How can a small protein hold on to a helical surface where greasy side chains lie among polar and charged ones? It must shield the former from water without stranding the latter. Here the target is an IS116/IS110/IS902 family transposase from Bacillota, and the binder is a 90-residue minibinder. All structures, and the effects of every sequence change, are computed rather than measured.

Target sequence: MELQQTIALIQVYQQQIEEIESEINELMSKIDSPITSVPGIANKMAAVIISETNNFKDFNSAEQVLAYAGLDPSVYQSGQLTSTHSKMVKRGSKYLRYAIFNATKYVCHWDSTFNAYLAKKRAEGKPYNVAVSHAAKKLTRVLFHLVKANVAFIPLA

Starting binder: SNFSQKTIKKEMKLLKKNFEKLIKDLKKSKGKFAKKHLKIAENVLKLIKELLKGEIPQEVFNAVYKLYKSLFRLVVLDDVVEKMEKAVNQ

Co-folded model of the target and the binder:
Amino acid sequence: MELQQTIALIQVYQQQIEEIESEINELMSKIDSPITSVPGIANKMAAVIISETNNFKDFNSAEQVLAYAGLDPSVYQSGQLTSTHSKMVKRGSKYLRYAIFNATKYVCHWDSTFNAYLAKKRAEGKPYNVAVSHAAKKLTRVLFHLVKANVAFIPLA
Amino acid sequence: SNFSQKTIKKEMKLLKKNFEKLIKDLKKSKGKFAKKHLKIAENVLKLIKELLKGEIPQEVFNAVYKLYKSLFRLVVLDDVVEKMEKAVNQ
């Protein structure tokens, strides 16, 4: 197979992938959930949280969500986890933990109250990931409330 | 940076295995676009098998690698979208 024919064929496959990506992004843009009203939570992160919790319908309390996600400050072994490359689809609570943890970092950057909370925990001498874990617990309680009450997030000045 | 033919073939054989795993997962997937992804993945796997019979230009390797990363990410997202739509609409 000539080089030009090979590159042209690969470009056809690339275009097919880009068309599917556009359709998936369009579906994600239709997320109608109170959790997207929180500054720093984008549609992709919201979709993961909603899908892993069944829109919080599987839980009666924020504490149950935290337990399911494994958001415990005593868990310091993220570097000891097995490779996720080929098994990402089957990692329910690990996906939820990553989504909440990463969302927390963005929320702490974009929302002044969460920013101040993270700074307070850091000033108390807590390592960054421990401080983020505390903020993640706070964020999870907020998200649970927003979904259960069906209300938008109101930033605290 | 450019790699030697020995390195490129080693990495392409790893990509071949990764596409085989992706195809296995796609056959079990209920994602909305799983059939379209499966068709693309199977066509690219056939291409990889042909490419391994000779020398593989760096540009071709880079392009196949990019295809794999894109497909893998979209397969994960497709499953997430399905679950998200179900959760919101109930």

Each trial changes the reference, the best design so far, and is compared with it.

## Trial 1: L67K

Q: Would L67K strengthen the binder's grip on the target?

A: No, the predicted grip is far weaker. Leu67, in the binder's third helix, rests against target Ile10, Tyr13 and Gln14. With lysine, no reliable placement emerges, probably because burying a charge in this largely nonpolar patch is costly. The reference stays.

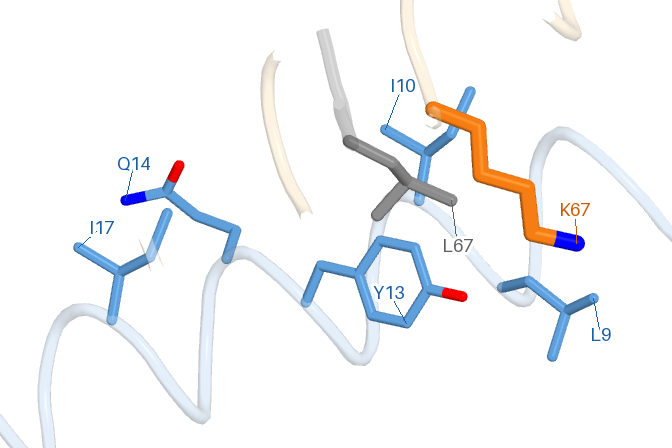
L67K near target Ile10, Tyr13 and Gln14, with the old side chain gray, the new one orange and target residues blue. Only one of the repeated predictions is pictured each time, with dashes for its possible hydrogen bonds; the text counts only contacts that most of the models share.

## Trial 2: V81Y

Q: Does the binder bind the target better with V81Y?

A: Yes, far better, by prediction. Further along the third helix, tyrosine keeps valine's partners, target Leu27 and Met28, and its broad ring plausibly covers them more fully. Binder Leu77 also gains contact with target Lys44, and binder Lys83 forms a salt bridge with target Glu52. V81Y enters the reference.

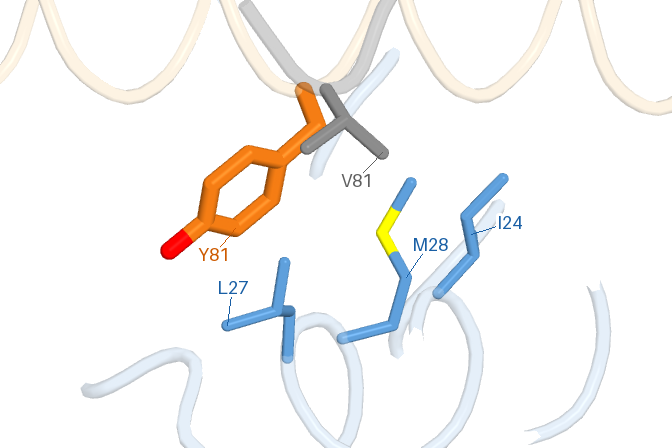
V81Y with target Ile24, Leu27 and Met28.

## Trial 3: V60W

Q: Could V60W weaken the interaction with the target?

A: Yes, it is predicted to weaken it greatly. Val60, early in the binder's third helix, sits against target Thr6, whereas tryptophan reaches target Glu2 and Leu3. The binder shifts, and its Phe33 loses target Ile20, Glu23 and Ile24. The ring may be too bulky here. The change is dropped.

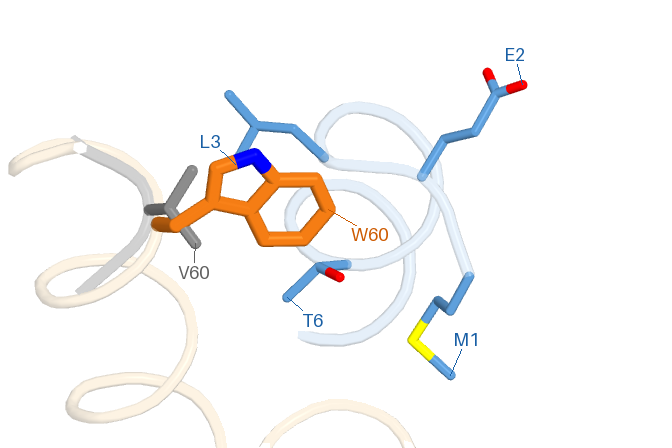
V60W with target Glu2, Leu3 and Thr6, the old binder laid onto the new pose.

## Trial 4: L51M and L67Q

Q: How do L51M and L67Q alter the way the binder recognises the target?

A: Predicted recognition worsens sharply. In the reference, Leu51 of the second helix grazes target Thr6, while Leu67 nestles among target Ile10, Tyr13, Gln14 and Ile17. The variant finds no dependable pose. Polar glutamine is the likelier cause, though the changes are not separated. Neither is kept.

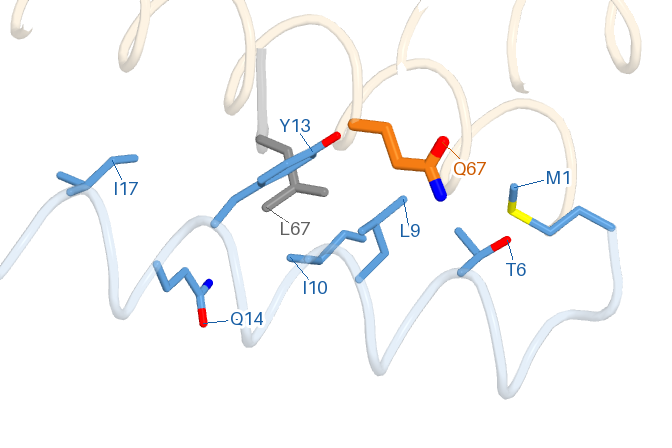
L67Q with target Ile10, Tyr13, Gln14 and Ile17.

## Trial 5: A63G and V88L

Q: What would you predict for complex formation with A63G and V88L?

A: It is predicted to be favoured. In the binder's third helix, glycine only brushes target Ile10, which alanine lay against, while leucine keeps valine's contact with target Ile50. Binder Leu47 loses target Met1 and Ile10, and binder Leu77 loses target Met28. These contacts do not explain the gain, and neither change can be credited alone. Both enter the reference.

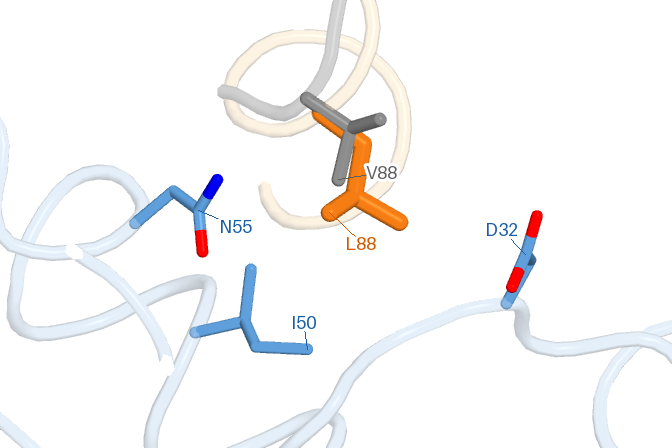
V88L with target Asp32, Ile50 and Asn55.

## Trial 6: G31A and L67S

Q: Would G31A and L67S strengthen the grip?

A: No, the modelled grip weakens greatly. Binder position 31, in a loop, makes no lasting target contact either way. Ser67 only skims target Thr6, Leu9, Ile10 and Tyr13, probably being too small and polar to replace leucine. The binder shifts, pulling its Phe33 off target Ile20, Glu23 and Ile24. Both changes are dropped.

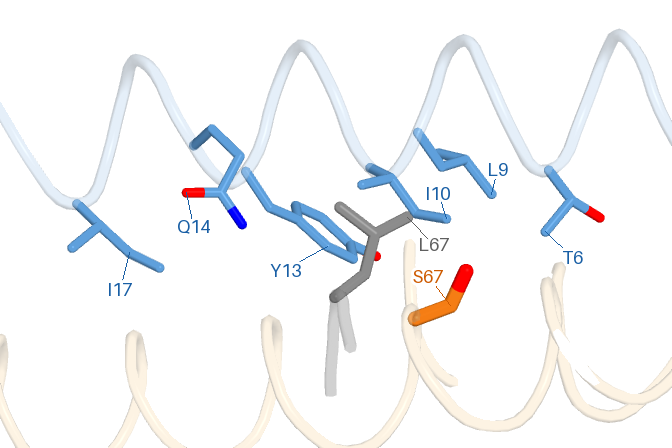
L67S with target Thr6, Leu9, Ile10 and Tyr13.

## Trial 7: L77K

Q: Does the binder bind better with L77K?

A: No, predicted binding is worse. Leu77, in the third helix, lies against target Lys44. Lysine instead forms a backbone hydrogen bond with target Ser51 and a salt bridge with target Glu52, in a shifted pose. Binder Arg73 loses its salt bridge to target Glu21, and binder Leu74 and Val80 lose target Ile17 and Ala47, respectively. The new bonds apparently cannot repay these losses. Leucine stays.

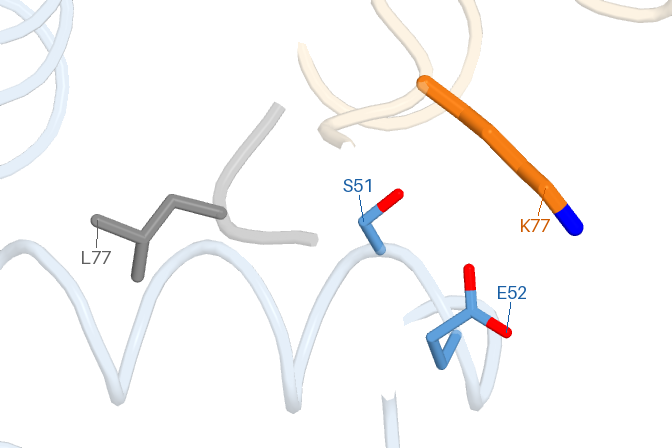
L77K with target Ser51 and Glu52, the old binder laid onto the new pose.

## Trial 8: S1H and I40V

Q: Could S1H and I40V weaken the interaction?

A: Unlikely; it is predicted to stay similar. The binder's first residue has no steady target partner before or after. In the second helix, the shorter Val40 gives up target Gln16 but keeps Ile17, perhaps preserving the more useful nonpolar contact. The reference stands.

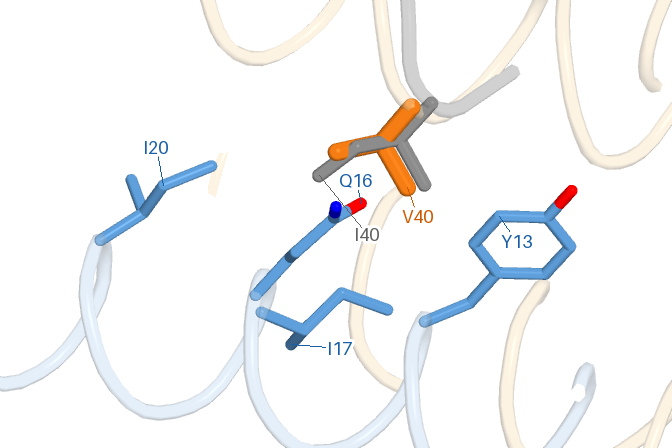
I40V with target Gln16 and Ile17.

## Trial 9: L67S

Q: How does L67S alone alter recognition?

A: Predicted recognition worsens greatly. Leucine's close fit with target Ile10, Tyr13, Gln14 and Ile17 gives way to glancing contacts with target Thr6, Ile10 and Tyr13. The pose shifts, and binder Lys36 and Ile40 lose target Ile20 and Ile17, respectively. Serine alone suffices for the decline, suggesting that leucine helps seat the whole binder. Leucine stays.

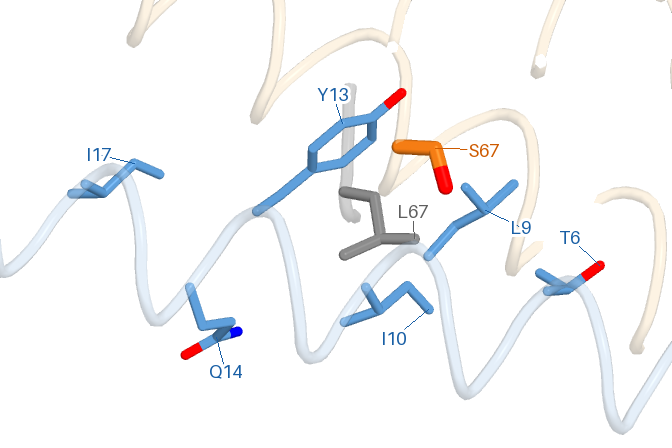
L67S with target Thr6, Ile10, Tyr13 and Ile17.

## Trial 10: S1H and L67S

Q: What do you expect for complex formation with S1H and L67S?

A: It is predicted to be strongly disfavoured. Binder His1, like the serine it replaces, makes no lasting target contact. Ser67 again meets target Ile10 and Tyr13 only lightly, and the shifted binder's Phe33 leaves target Ile20 and Ile24. The distant histidine offers no apparent rescue. Neither change is kept.

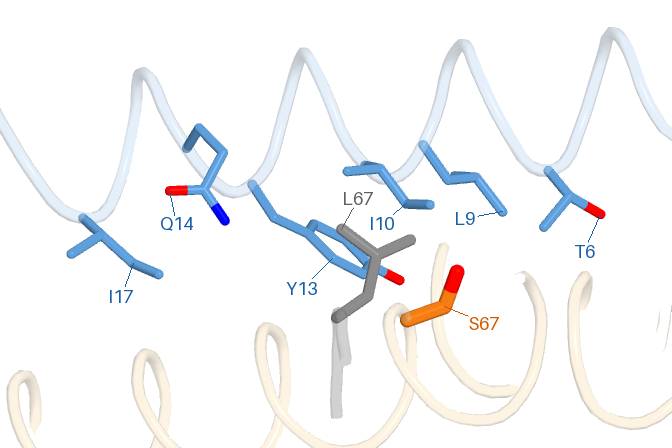
L67S with target Leu9, Ile10, Tyr13 and Gln14.

## Trial 11: K66R and L74F

Q: Would K66R and L74F tighten the binder's hold?

A: No, the predicted hold is much weaker. Both lie in the third helix, where Arg66 grazes target Gln14 just as lysine does. Leu74 fits among target Ile17, Ile20, Glu21 and Ile24; phenylalanine keeps all but Ile20. A flat ring may suit this hollow poorly, though its effect is not isolated. The reference stands.

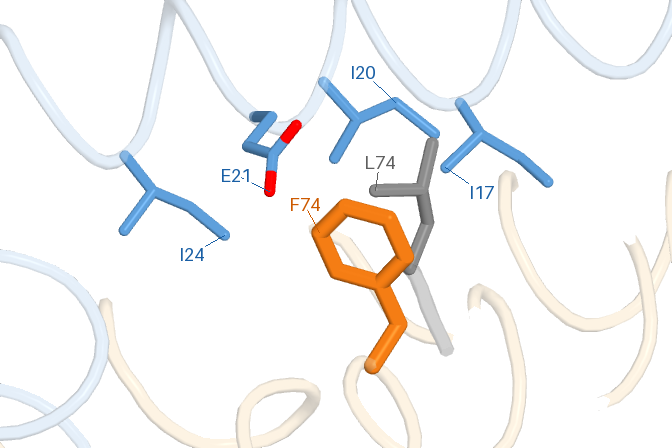
L74F with target Ile17, Ile20, Glu21 and Ile24.

## Trial 12: L51I and A87R

Q: Does the binder bind better with L51I and A87R?

A: No, it is predicted to bind far worse. Binder Ile51 meets target Thr6 more closely than leucine does. Ala87, late in the third helix, touches target Asn54 and Asn55 and makes a backbone hydrogen bond with target Lys57. Arginine loses that bond and only brushes Asn54 and Lys57. Its bulk and like charge may be unwelcome, but either change could contribute. Both are dropped.

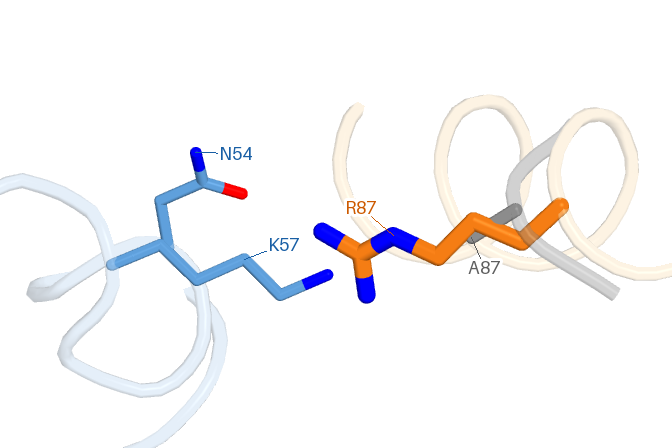
A87R with target Asn54 and Lys57, the old binder laid onto the new pose.

## Trial 13: S70V

Q: Could S70V weaken the interaction?

A: Yes, the predicted weakening is large. Ser70, in the third helix, lies against target Ile17, while valine meets target Tyr13 instead. The binder shifts, and its Phe33 and Lys36 both lose target Ile20. A branched side chain may crowd this spot despite being nonpolar. Serine stays.

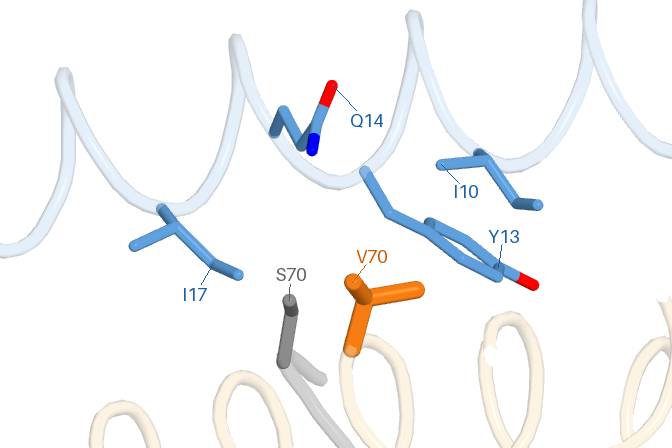
S70V with target Tyr13 and Ile17.

## Trial 14: K32Q and E59D

Q: How do K32Q and E59D alter recognition?

A: Its predicted strength is about the same. In the binder's loop, Gln32 gives up lysine's contact with target Leu27. In the third helix, Asp59 meets target Ile10, whereas glutamate meets Ile7. The pose differs, so a similar outcome need not mean that these positions are unimportant. The reference stands.

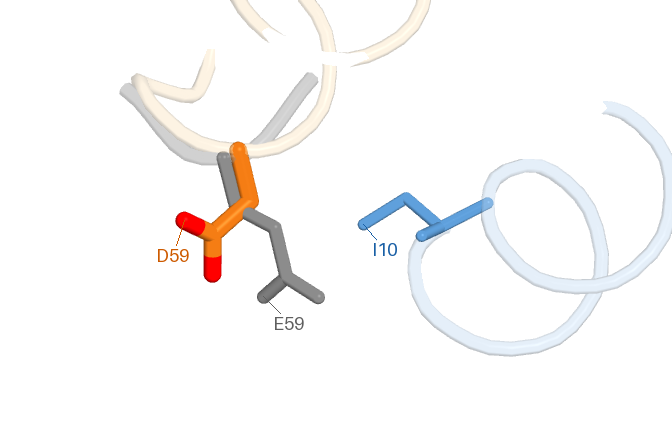
E59D with target Ile10, the old binder laid onto the new pose.

## Trial 15: L67N and Y81L

Q: What would you predict for complex formation with L67N and Y81L?

A: It is predicted to be strongly disfavoured. Binder Asn67 trades leucine's packing for hydrogen bonds to target Gln14 and the backbone of target Ile10. Leu81 keeps tyrosine's partners, target Leu27 and Met28, and adds Ile31. The pose shifts, and binder Val80 loses target Ala47 and Val48. Hydrogen bonds seem a poor substitute for leucine, though losing the ring may also matter. Neither change is kept.

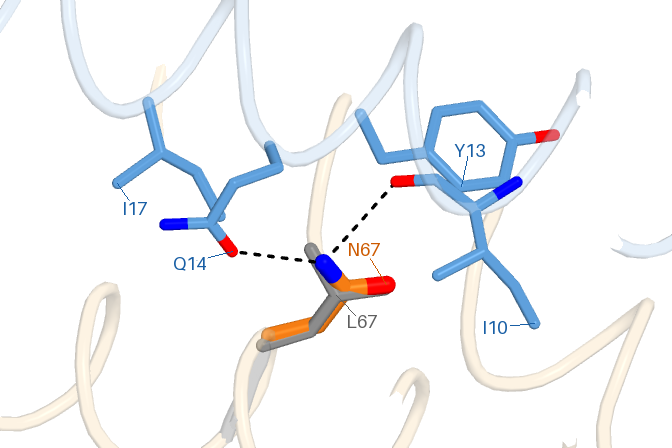
L67N with target Ile10 and Gln14, the old binder laid onto the new pose.

## What this target wants

The best design carries A63G, V81Y and V88L. It is predicted to bind far better than the start, with a confidently modelled interface.

Final binder: SNFSQKTIKKEMKLLKKNFEKLIKDLKKSKGKFAKKHLKIAENVLKLIKELLKGEIPQEVFNGVYKLYKSLFRLVVLDDVYEKMEKALNQ

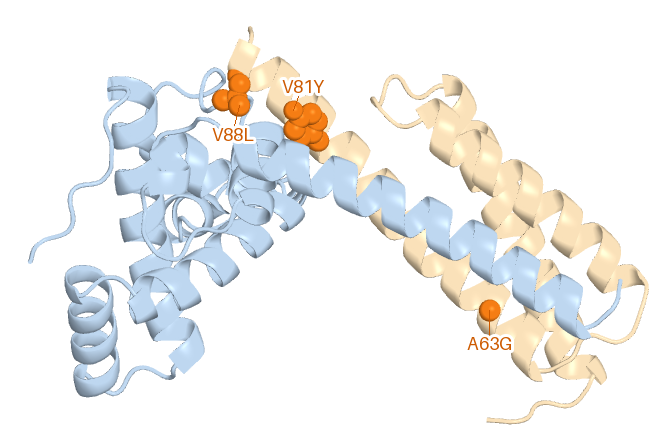
The whole final complex, with the target pale blue, the binder pale orange and side chains that differ from the start as orange spheres.

The predictions favour a long, closely fitted nonpolar face, carried mainly by the binder's third helix. They favour leucine at binder position 67, against target Ile10, Tyr13, Gln14 and Ile17; every variant with a polar or charged residue there fares far worse. They also favour Tyr81 over target Leu27 and Met28, and Leu77 beside target Lys44. In the binder's loop, Phe33 covers target Ile20 and Ile24, contacts repeatedly lost when the pose slips.

Elsewhere on the binder, the predictions favour modest size, with Val60 and Ser70. Paired changes give more tentative support to keeping Leu74 and Ala87, and to Gly63 together with Leu88. They argue against adding bulk in snug places, and against trading nonpolar packing for polar bonds that displace the binder.